Mutating an antibody Fv against a TonB family protein

The starting design is an antibody Fv that sits on a TonB family energy transducer from Pseudomonadota, holding it mainly through the heavy-chain loops. Every structure and binding effect here is computed, and none is measured.

Target: MVKIQIRLLVGLDGQVESVEILNNKIPDLGFKEEAVKAIKKMTFKPIIYQGQNIKMYFKKTVIFQY

Starting Fv: VH: QVQLVQSGAEVKKPGSSVKVSCKASGGALVRGPLSWVRQAPGQGLEWMGWIVSFLGKKNYAQKFQGRVIITADESSNTAYMELNSLKSEDTAVYYCAKWGLDPVSDDDDNFIAAFDIWGQGTMVTVSS VL: DIVLTQTPLSLPVSLGDQASISCRSSQSLLDSDGDDFLHWYLQKPGQSPKLLIYKVSNRYSGVPDRFSGSGSGTDFTLKISRVEAEDLGVYFCSQWDSSGRVTFGAGTKLELK

This is the structural model for those sequences.
Amino acid sequence: MVKIQIRLLVGLDGQVESVEILNNKIPDLGFKEEAVKAIKKMTFKPIIYQGQNIKMYFKKTVIFQY
Amino acid sequence: QVQLVQSGAEVKKPGSSVKVSCKASGGALVRGPLSWVRQAPGQGLEWMGWIVSFLGKKNYAQKFQGRVIITADESSNTAYMELNSLKSEDTAVYYCAKWGLDPVSDDDDNFIAAFDIWGQGTMVTVSS
Amino acid sequence: DIVLTQTPLSLPVSLGDQASISCRSSQSLLDSDGDDFLHWYLQKPGQSPKLLIYKVSNRYSGVPDRFSGSGSGTDFTLKISRVEAEDLGVYFCSQWDSSGRVTFGAGTKLELK
Repeated sequence: MVKIQIRLLVGLDGQVESVEILNNKIPDLGFKEEAVKAIKKMTFKPIIYQGQNIKMYFKKTVIFQY
Repeated sequence: QVQLVQSGAEVKKPGSSVKVSCKASGGALVRGPLSWVRQAPGQGLEWMGWIVSFLGKKNYAQKFQGRVIITADESSNTAYMELNSLKSEDTAVYYCAKWGLDPVSDDDDNFIAAFDIWGQGTMVTVSS
Repeated sequence: DIVLTQTPLSLPVSLGDQASISCRSSQSLLDSDGDDFLHWYLQKPGQSPKLLIYKVSNRYSGVPDRFSGSGSGTDFTLKISRVEAEDLGVYFCSQWDSSGRVTFGAGTKLELK
């Protein structure tokens, strides 16, 4: 089991605008790339605060079982 | 008991190809990270490449790019290394090896990134 | 590719001696996360290599505490505090670079005087 911890930025339209890997103690065997691809395919409802769309950071964990 | 069991020794002519198998058992799966490493007689270790078949990812050492093909058959839990256009310099013991996580750590940061399980080796002799 | 240079290539010892093996990298092994992916293996005659130390200083399961690893960046050391007969063989350092490529040192043969 490999766990990739990610911080993502959800933009004004609910799309993922950026992805940052938080736990980088894994050599580049493709897990990081596949985690980023999976996160970038996600969409969110626009986040509304005081009547206006805002951007917000979220944390997610992507798990690979093999 | 986790094991990697390789196919038997082979004698090949220059210009031919060899395909060495590596069967995992005891809970190990070839779909996870797996590497091939060779050792010429009396010499050191030489990494050839790795596969992570469940991600569809491979990486080959530059020296072997274009001559080596590493594959995995998840249904038989068997990995393969094929080396083409054999030369006498390819005479070596060929190892498959897997890497894993530190078994005593509960943290997400416990990745070993080292070969902790090795096959018994397959001698390939290329004679002209 | 990253080159690992081991010294000495041959290390004659008496049982009970301390032993020290050096591995020097052509480039710093610190990745963007501050980790060194530098490992040590022992290969006994007629056997496959076996993992001793991973990520510079972590002893693999079942490895006696007389083995220790140290170093950072480009200079790494494996030490054996009291050599026993079962410790004889060839020691290899190895590294994983940020691109997932692997290299090995040429090996150090630990042998009786």

Binder residues carry H: or L: and are numbered sequentially along each chain; target residues have no prefix. CDR-H1 and CDR-H2 cover a hydrophobic patch of L29, F31, F64 and Y66, with H:K57 beside the helix bearing E33 and E34. CDR-H3 reaches the strand at V2 and K3, and shares the N24 to L29 loop with the light chain. This design is the first lead.

1. The first mutant combines H:K57Y, H:L101H and L:W96F. The lysine pairs with E33 and E34, the leucine grazes M1, and the tryptophan rests on L29. The score is essentially unchanged, so the start remains the current lead. H:Y57 hydrogen-bonds to E34, H:H101 to Y66, and L:F96 spans P27 to L29, perhaps offsetting the lost salt bridges.

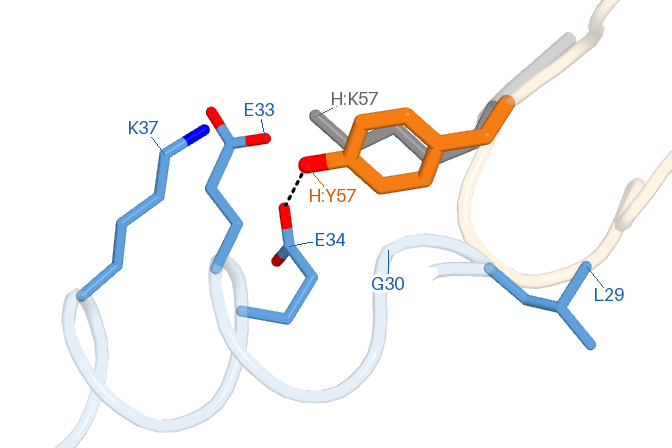
H:K57Y near E33 and E34, with the old side chain gray, the new one orange and target residues blue. Dashes in these pictures mark polar contacts in a single prediction; the text follows the consensus of the predictions, so the two can differ.

2. H:F54V and H:L55M alter two residues covering F31 and F64, while H:L101F lies near M1 and H:D108N removes the charge paired with K3. This is a poorer predicted binder, with no reliable pose. A smaller side chain on the patch or the missing salt bridge could be responsible.

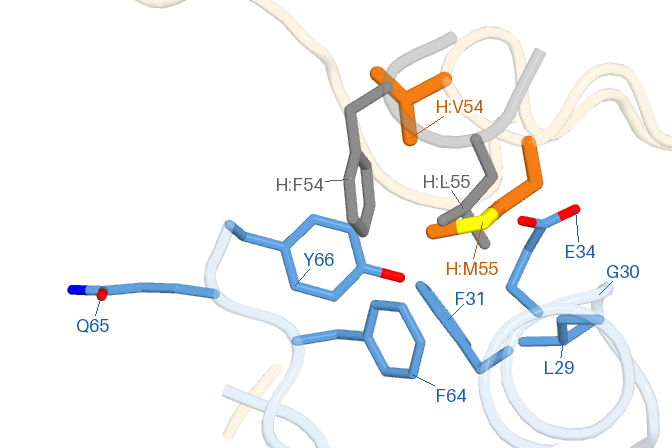
H:L55M and H:F54V beside F31, E34, F64 and Y66.

3. H:R31N, H:G32Y and H:P33Q rewrite a stretch alongside Y66, where the arginine bonds to the Q65 backbone and the proline also meets L29 and F31. The mutant scores below the current lead. Its placement is uncertain, but polar glutamine seems a poor match for that greasy surface.

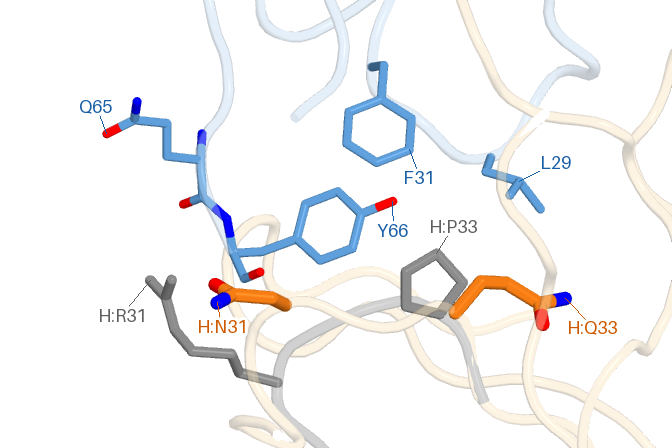
H:R31N and H:P33Q, overlaid on the earlier pose, with L29, F31, Q65 and Y66.

4. Next come H:A28I, H:P33I, H:F54Y and H:A113G. H:A28 has no steady partner, the proline and phenylalanine lie on the hydrophobic patch, and H:A113 touches P27. The set is predicted to be harmless, but is not kept. Isoleucine preserves the proline's contacts, suggesting room for another nonpolar residue, while H:Y54 loses F31 and H:G113 loses P27.

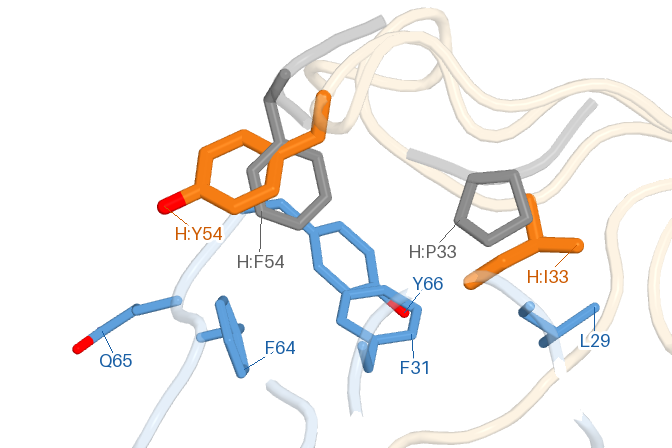
H:P33I and H:F54Y against L29, F31, F64 and Y66.

5. H:R31I replaces the arginine at Q65 and Y66, and L:F37I the ring lying along K25, I26 and P27. Together they are predicted to weaken binding. No dependable pose emerges, though isoleucine plausibly lacks both the arginine's polar reach and the ring's breadth.

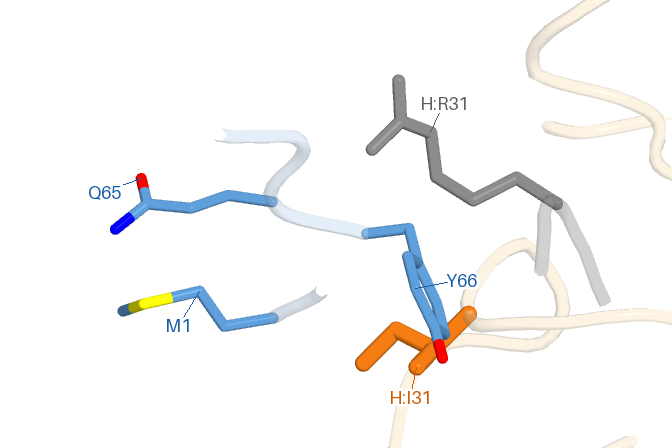
H:R31I, overlaid on the earlier pose, near M1, Q65 and Y66.

6. H:D108I, L:D33Q and L:D35E change three aspartates that meet K3, K32 and K25 respectively, the first two through salt bridges. The mutant scores level with the current lead, which stays. Those bridges may contribute little, although the geometry is too uncertain to tell.

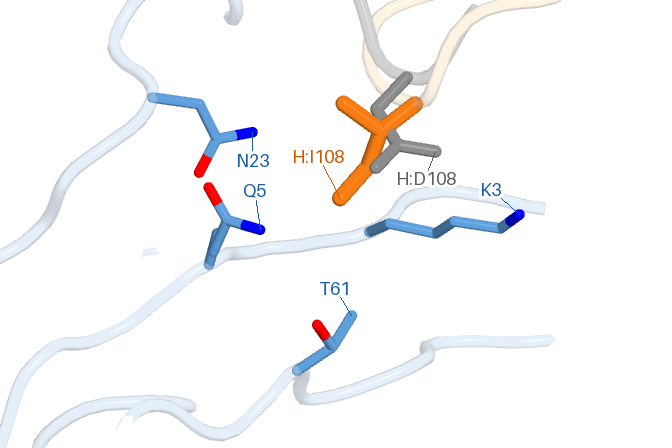
H:D108I near K3, Q5, N23 and T61.

7. H:G32I adds bulk where glycine just brushes Y66, and L:D31G removes a side chain with no steady target contact. The pair is inferior by the score and cannot be placed reliably. The contacts offer little explanation; exchanging glycines may disturb the shape of either loop.

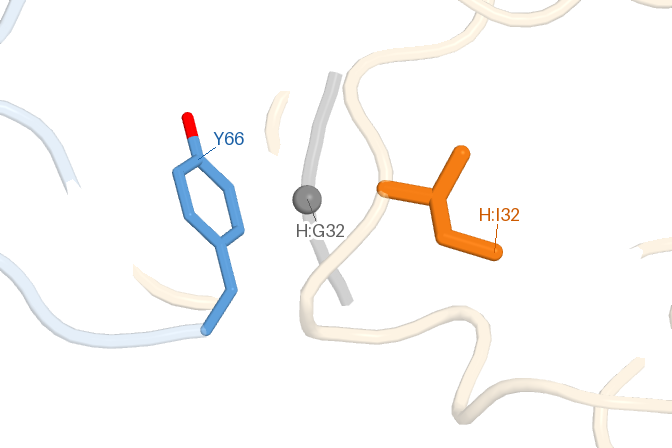
H:G32I beside Y66.

8. H:D102E lengthens an acid that has no stable partner, and L:D35N neutralizes one resting against K25. This is a better predicted binder and becomes the current lead. H:E102 reaches M1 and bonds to its backbone, and neighboring H:L101 settles on V2 and I26. These gains may outweigh a looser touch on K25 and the loss of the K3 salt bridge and some P27 packing.

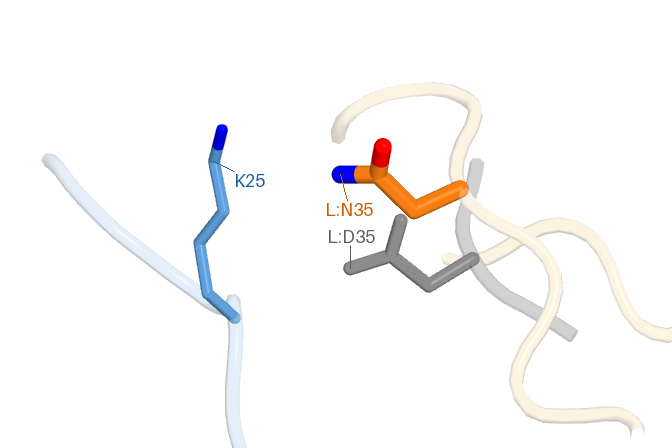
L:D35N beside K25.

9. H:P33H, H:D109N and L:F37E affect the proline on the hydrophobic patch, an aspartate grazing K25, and the ring along K25 to P27. The combination is predicted to be harmful. There is no trustworthy pose, but burying polar groups at two nonpolar contacts is a likely cost.

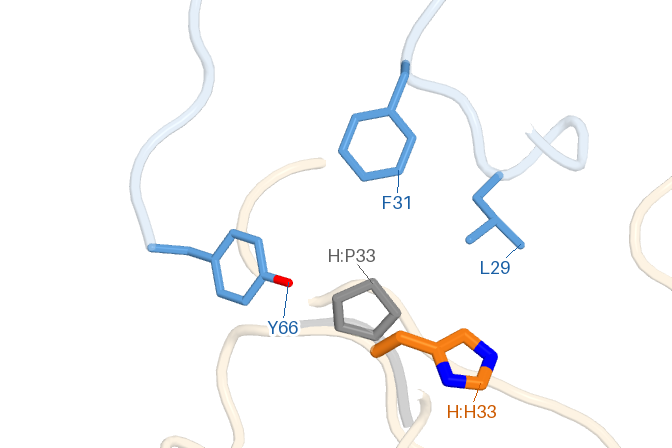
H:P33H among L29, F31 and Y66.

10. H:K57N removes the lysine bridging E33 and E34, while L:D33N and L:S99T change marginal contacts near N24 and D28. The mutant scores below the current lead, and its pose is unresolved. Charge loss alone is a doubtful explanation, since mutant 1 tolerates tyrosine here; asparagine may be too short to reach the helix.

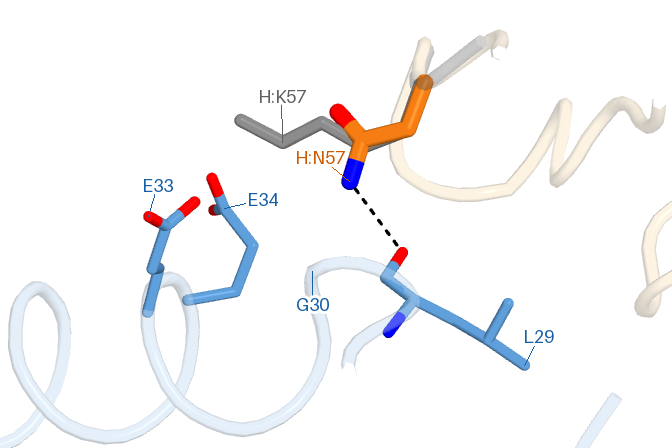
H:K57N near G30, E33 and E34.

11. H:D109P is paired with L:D33N; the first aspartate skims K25, the second N23 and N24. The result is a poorer predicted binder with no settled pose. Such faint contacts explain little, though proline could restrict the CDR-H3 backbone unfavorably.

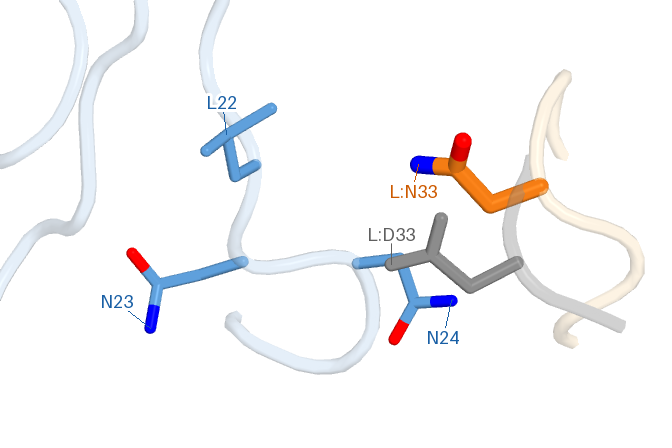
L:D33N near L22, N23 and N24.

12. This mutant carries H:F54I, H:F111Y, L:D33N and L:W96F. In the current lead these residues touch, in order, the aromatic patch, I26, the edge of N23 and N24, and P27. The set is predicted to strengthen binding, and all four are carried forward. H:I54 keeps F31, F64 and Y66, H:Y111 adds a hydrogen bond to the K3 backbone, L:N33 rests on N24, and L:F96 covers P27 to L29. The new hydroxyl and broader loop coverage are plausible contributors, but neither is tested alone.

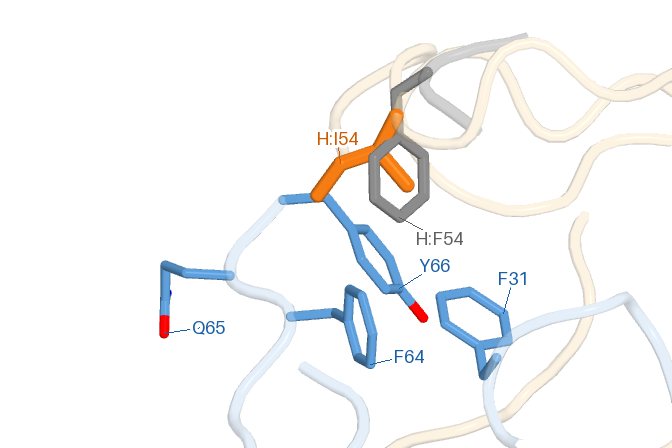
H:F54I against F31, F64 and Y66.

13. H:K57D reverses the charge facing E33 and E34, and L:N35R replaces an asparagine now bonded to the N24 backbone. The mutant scores far below the current lead and has no credible pose. Repulsion is likely at both sites, with aspartate facing two glutamates and arginine arriving near K25.

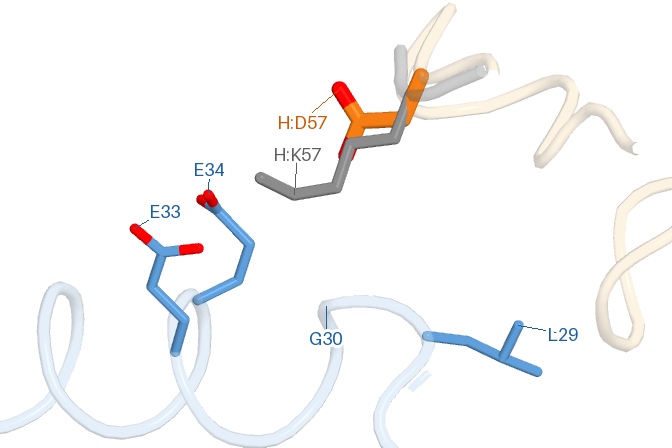
H:K57D, overlaid on the earlier pose, near G30, E33 and E34.

14. H:L29S, H:P103Y and H:N110D change a leucine on Y66, a proline grazing M1, and an asparagine without steady contact. The predicted effect is neutral, and none is kept. Serine still touches Y66 and H:Y103 gains K3 and Q5, but H:E102 lets go of M1, so the changes may cancel.

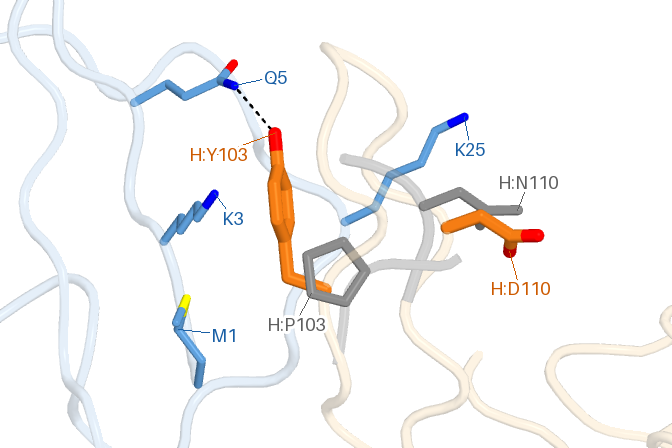
H:P103Y and H:N110D with M1, K3, Q5 and K25.

15. H:V52L and H:L55Y enlarge two residues on F31, the second also tucked against G30, E34 and F64, while H:D109N alters a contact with N23. This is a much poorer predicted binder. The pose is unreliable, but overcrowding between CDR-H2 and the helix is a reasonable guess.

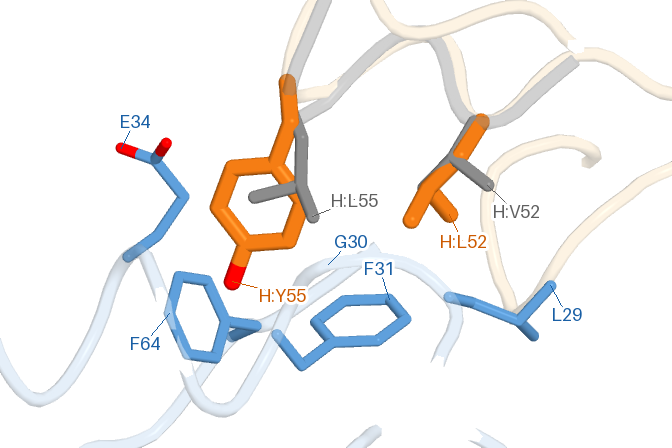
H:L55Y and H:V52L, overlaid on the earlier pose, with G30, F31, E34 and F64.

16. H:L29S and H:N110D return, now with L:R101H. Of the old residues, only the leucine steadily touches the target, at Y66. The mutant is superior by the score and becomes the current lead. H:S29 keeps Y66, H:D110 just reaches K25, and L:H101 has no steady partner, so contacts hardly explain the gain. Comparison with mutant 14 points to adding L:R101H or omitting H:P103Y.

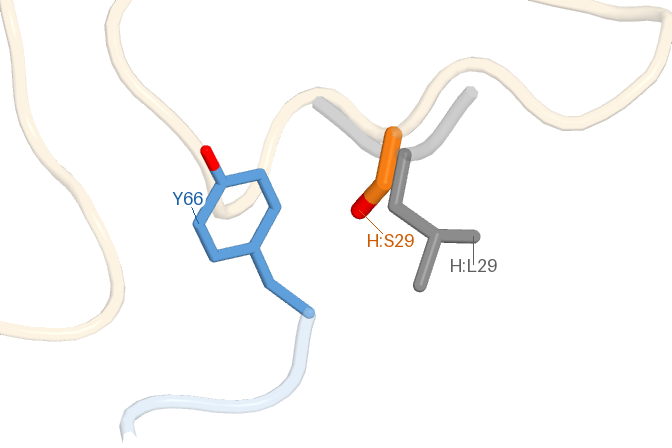
H:L29S beside Y66.

17. H:L55F, H:D109Y, L:N35P and L:F96Y come together. The leucine lies against the helix and F64, the aspartate now pairs with K25, the asparagine bonds to N24, and the phenylalanine covers P27 to L29. They are predicted to weaken binding. H:F55 keeps the leucine's partners, H:Y109 moves to K3 and Q5, and L:Y96 bonds to the D28 backbone. However, the K25 bridge and the bonds to N24 and Q65 disappear, and H:V52 and H:I54 leave F31, perhaps displaced by the larger neighbor.

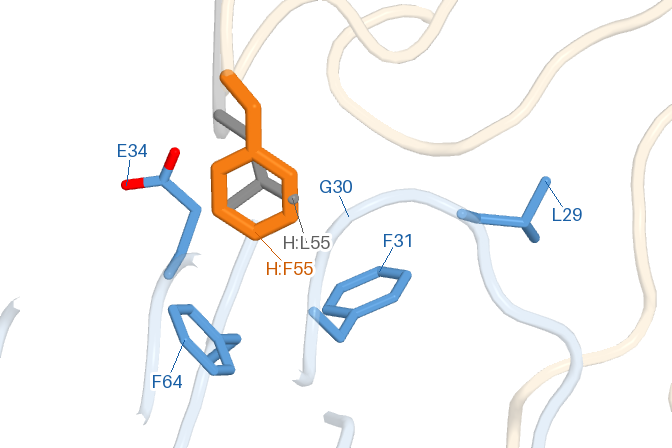
H:L55F against G30, F31, E34 and F64.

18. H:W99M replaces a tryptophan on L29, while H:S105D and L:D36T change residues with no steady target contact. The mutant scores above the current lead and replaces it. Methionine only brushes P27 and L29, the other two still lack partners, and H:K57 loses its bridge to E33. The contacts do not account for this improvement.

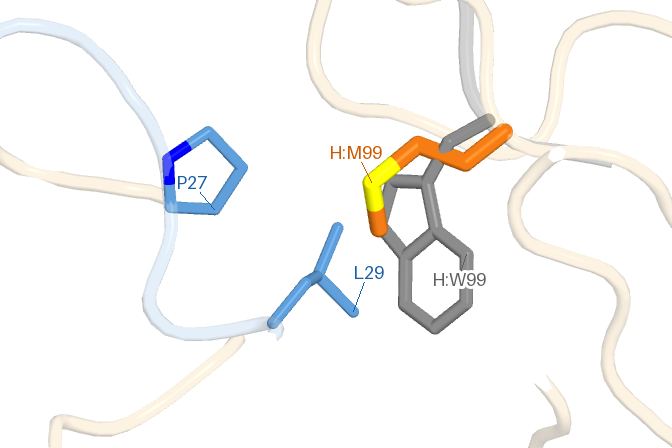
H:W99M near P27 and L29.

Mutant 18 is the best design overall, accumulating the mutations of mutants 8, 12, 16 and 18. It is a far better predicted binder than the start, although its modelled interface is only moderately confident.

Final Fv: VH: QVQLVQSGAEVKKPGSSVKVSCKASGGASVRGPLSWVRQAPGQGLEWMGWIVSILGKKNYAQKFQGRVIITADESSNTAYMELNSLKSEDTAVYYCAKMGLEPVDDDDDDYIAAFDIWGQGTMVTVSS VL: DIVLTQTPLSLPVSLGDQASISCRSSQSLLDSNGNTFLHWYLQKPGQSPKLLIYKVSNRYSGVPDRFSGSGSGTDFTLKISRVEAEDLGVYFCSQFDSSGHVTFGAGTKLELK

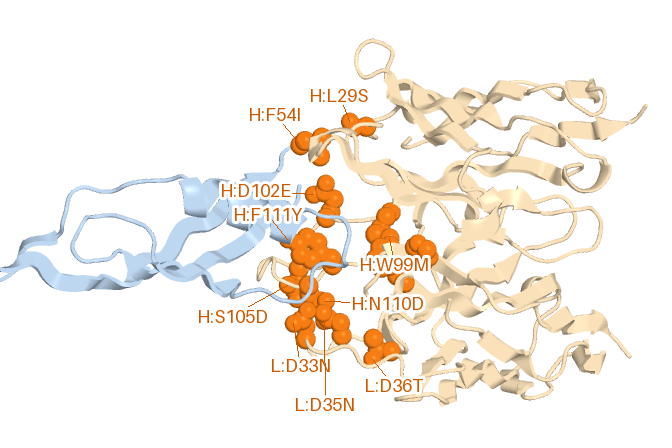
The final complex, with the target pale blue, the binder pale orange and side chains that differ from the start as orange spheres.

The predictions favor compact nonpolar coverage of L29, F31, F64 and Y66, supplied by H:P33, H:W50, H:V52, H:I54 and H:L55. They also favor aromatic rings at L:37 and L:96 against the loop around P27, and a long side chain at H:57, such as lysine, that reaches E34.

Around this core, the favored polar contacts are mostly to the target's backbone: H:R31 to Q65, H:E102 to M1, H:Y111 to K3 and L:N35 to N24. Because mutations always come in groups, individual preferences remain inferences. With that caution, the predictions argue against polar residues at H:33, extra bulk at H:32, H:52 or H:55, losing H:R31 or the L:F37 ring, and placing like charges opposite E33, E34 or K25.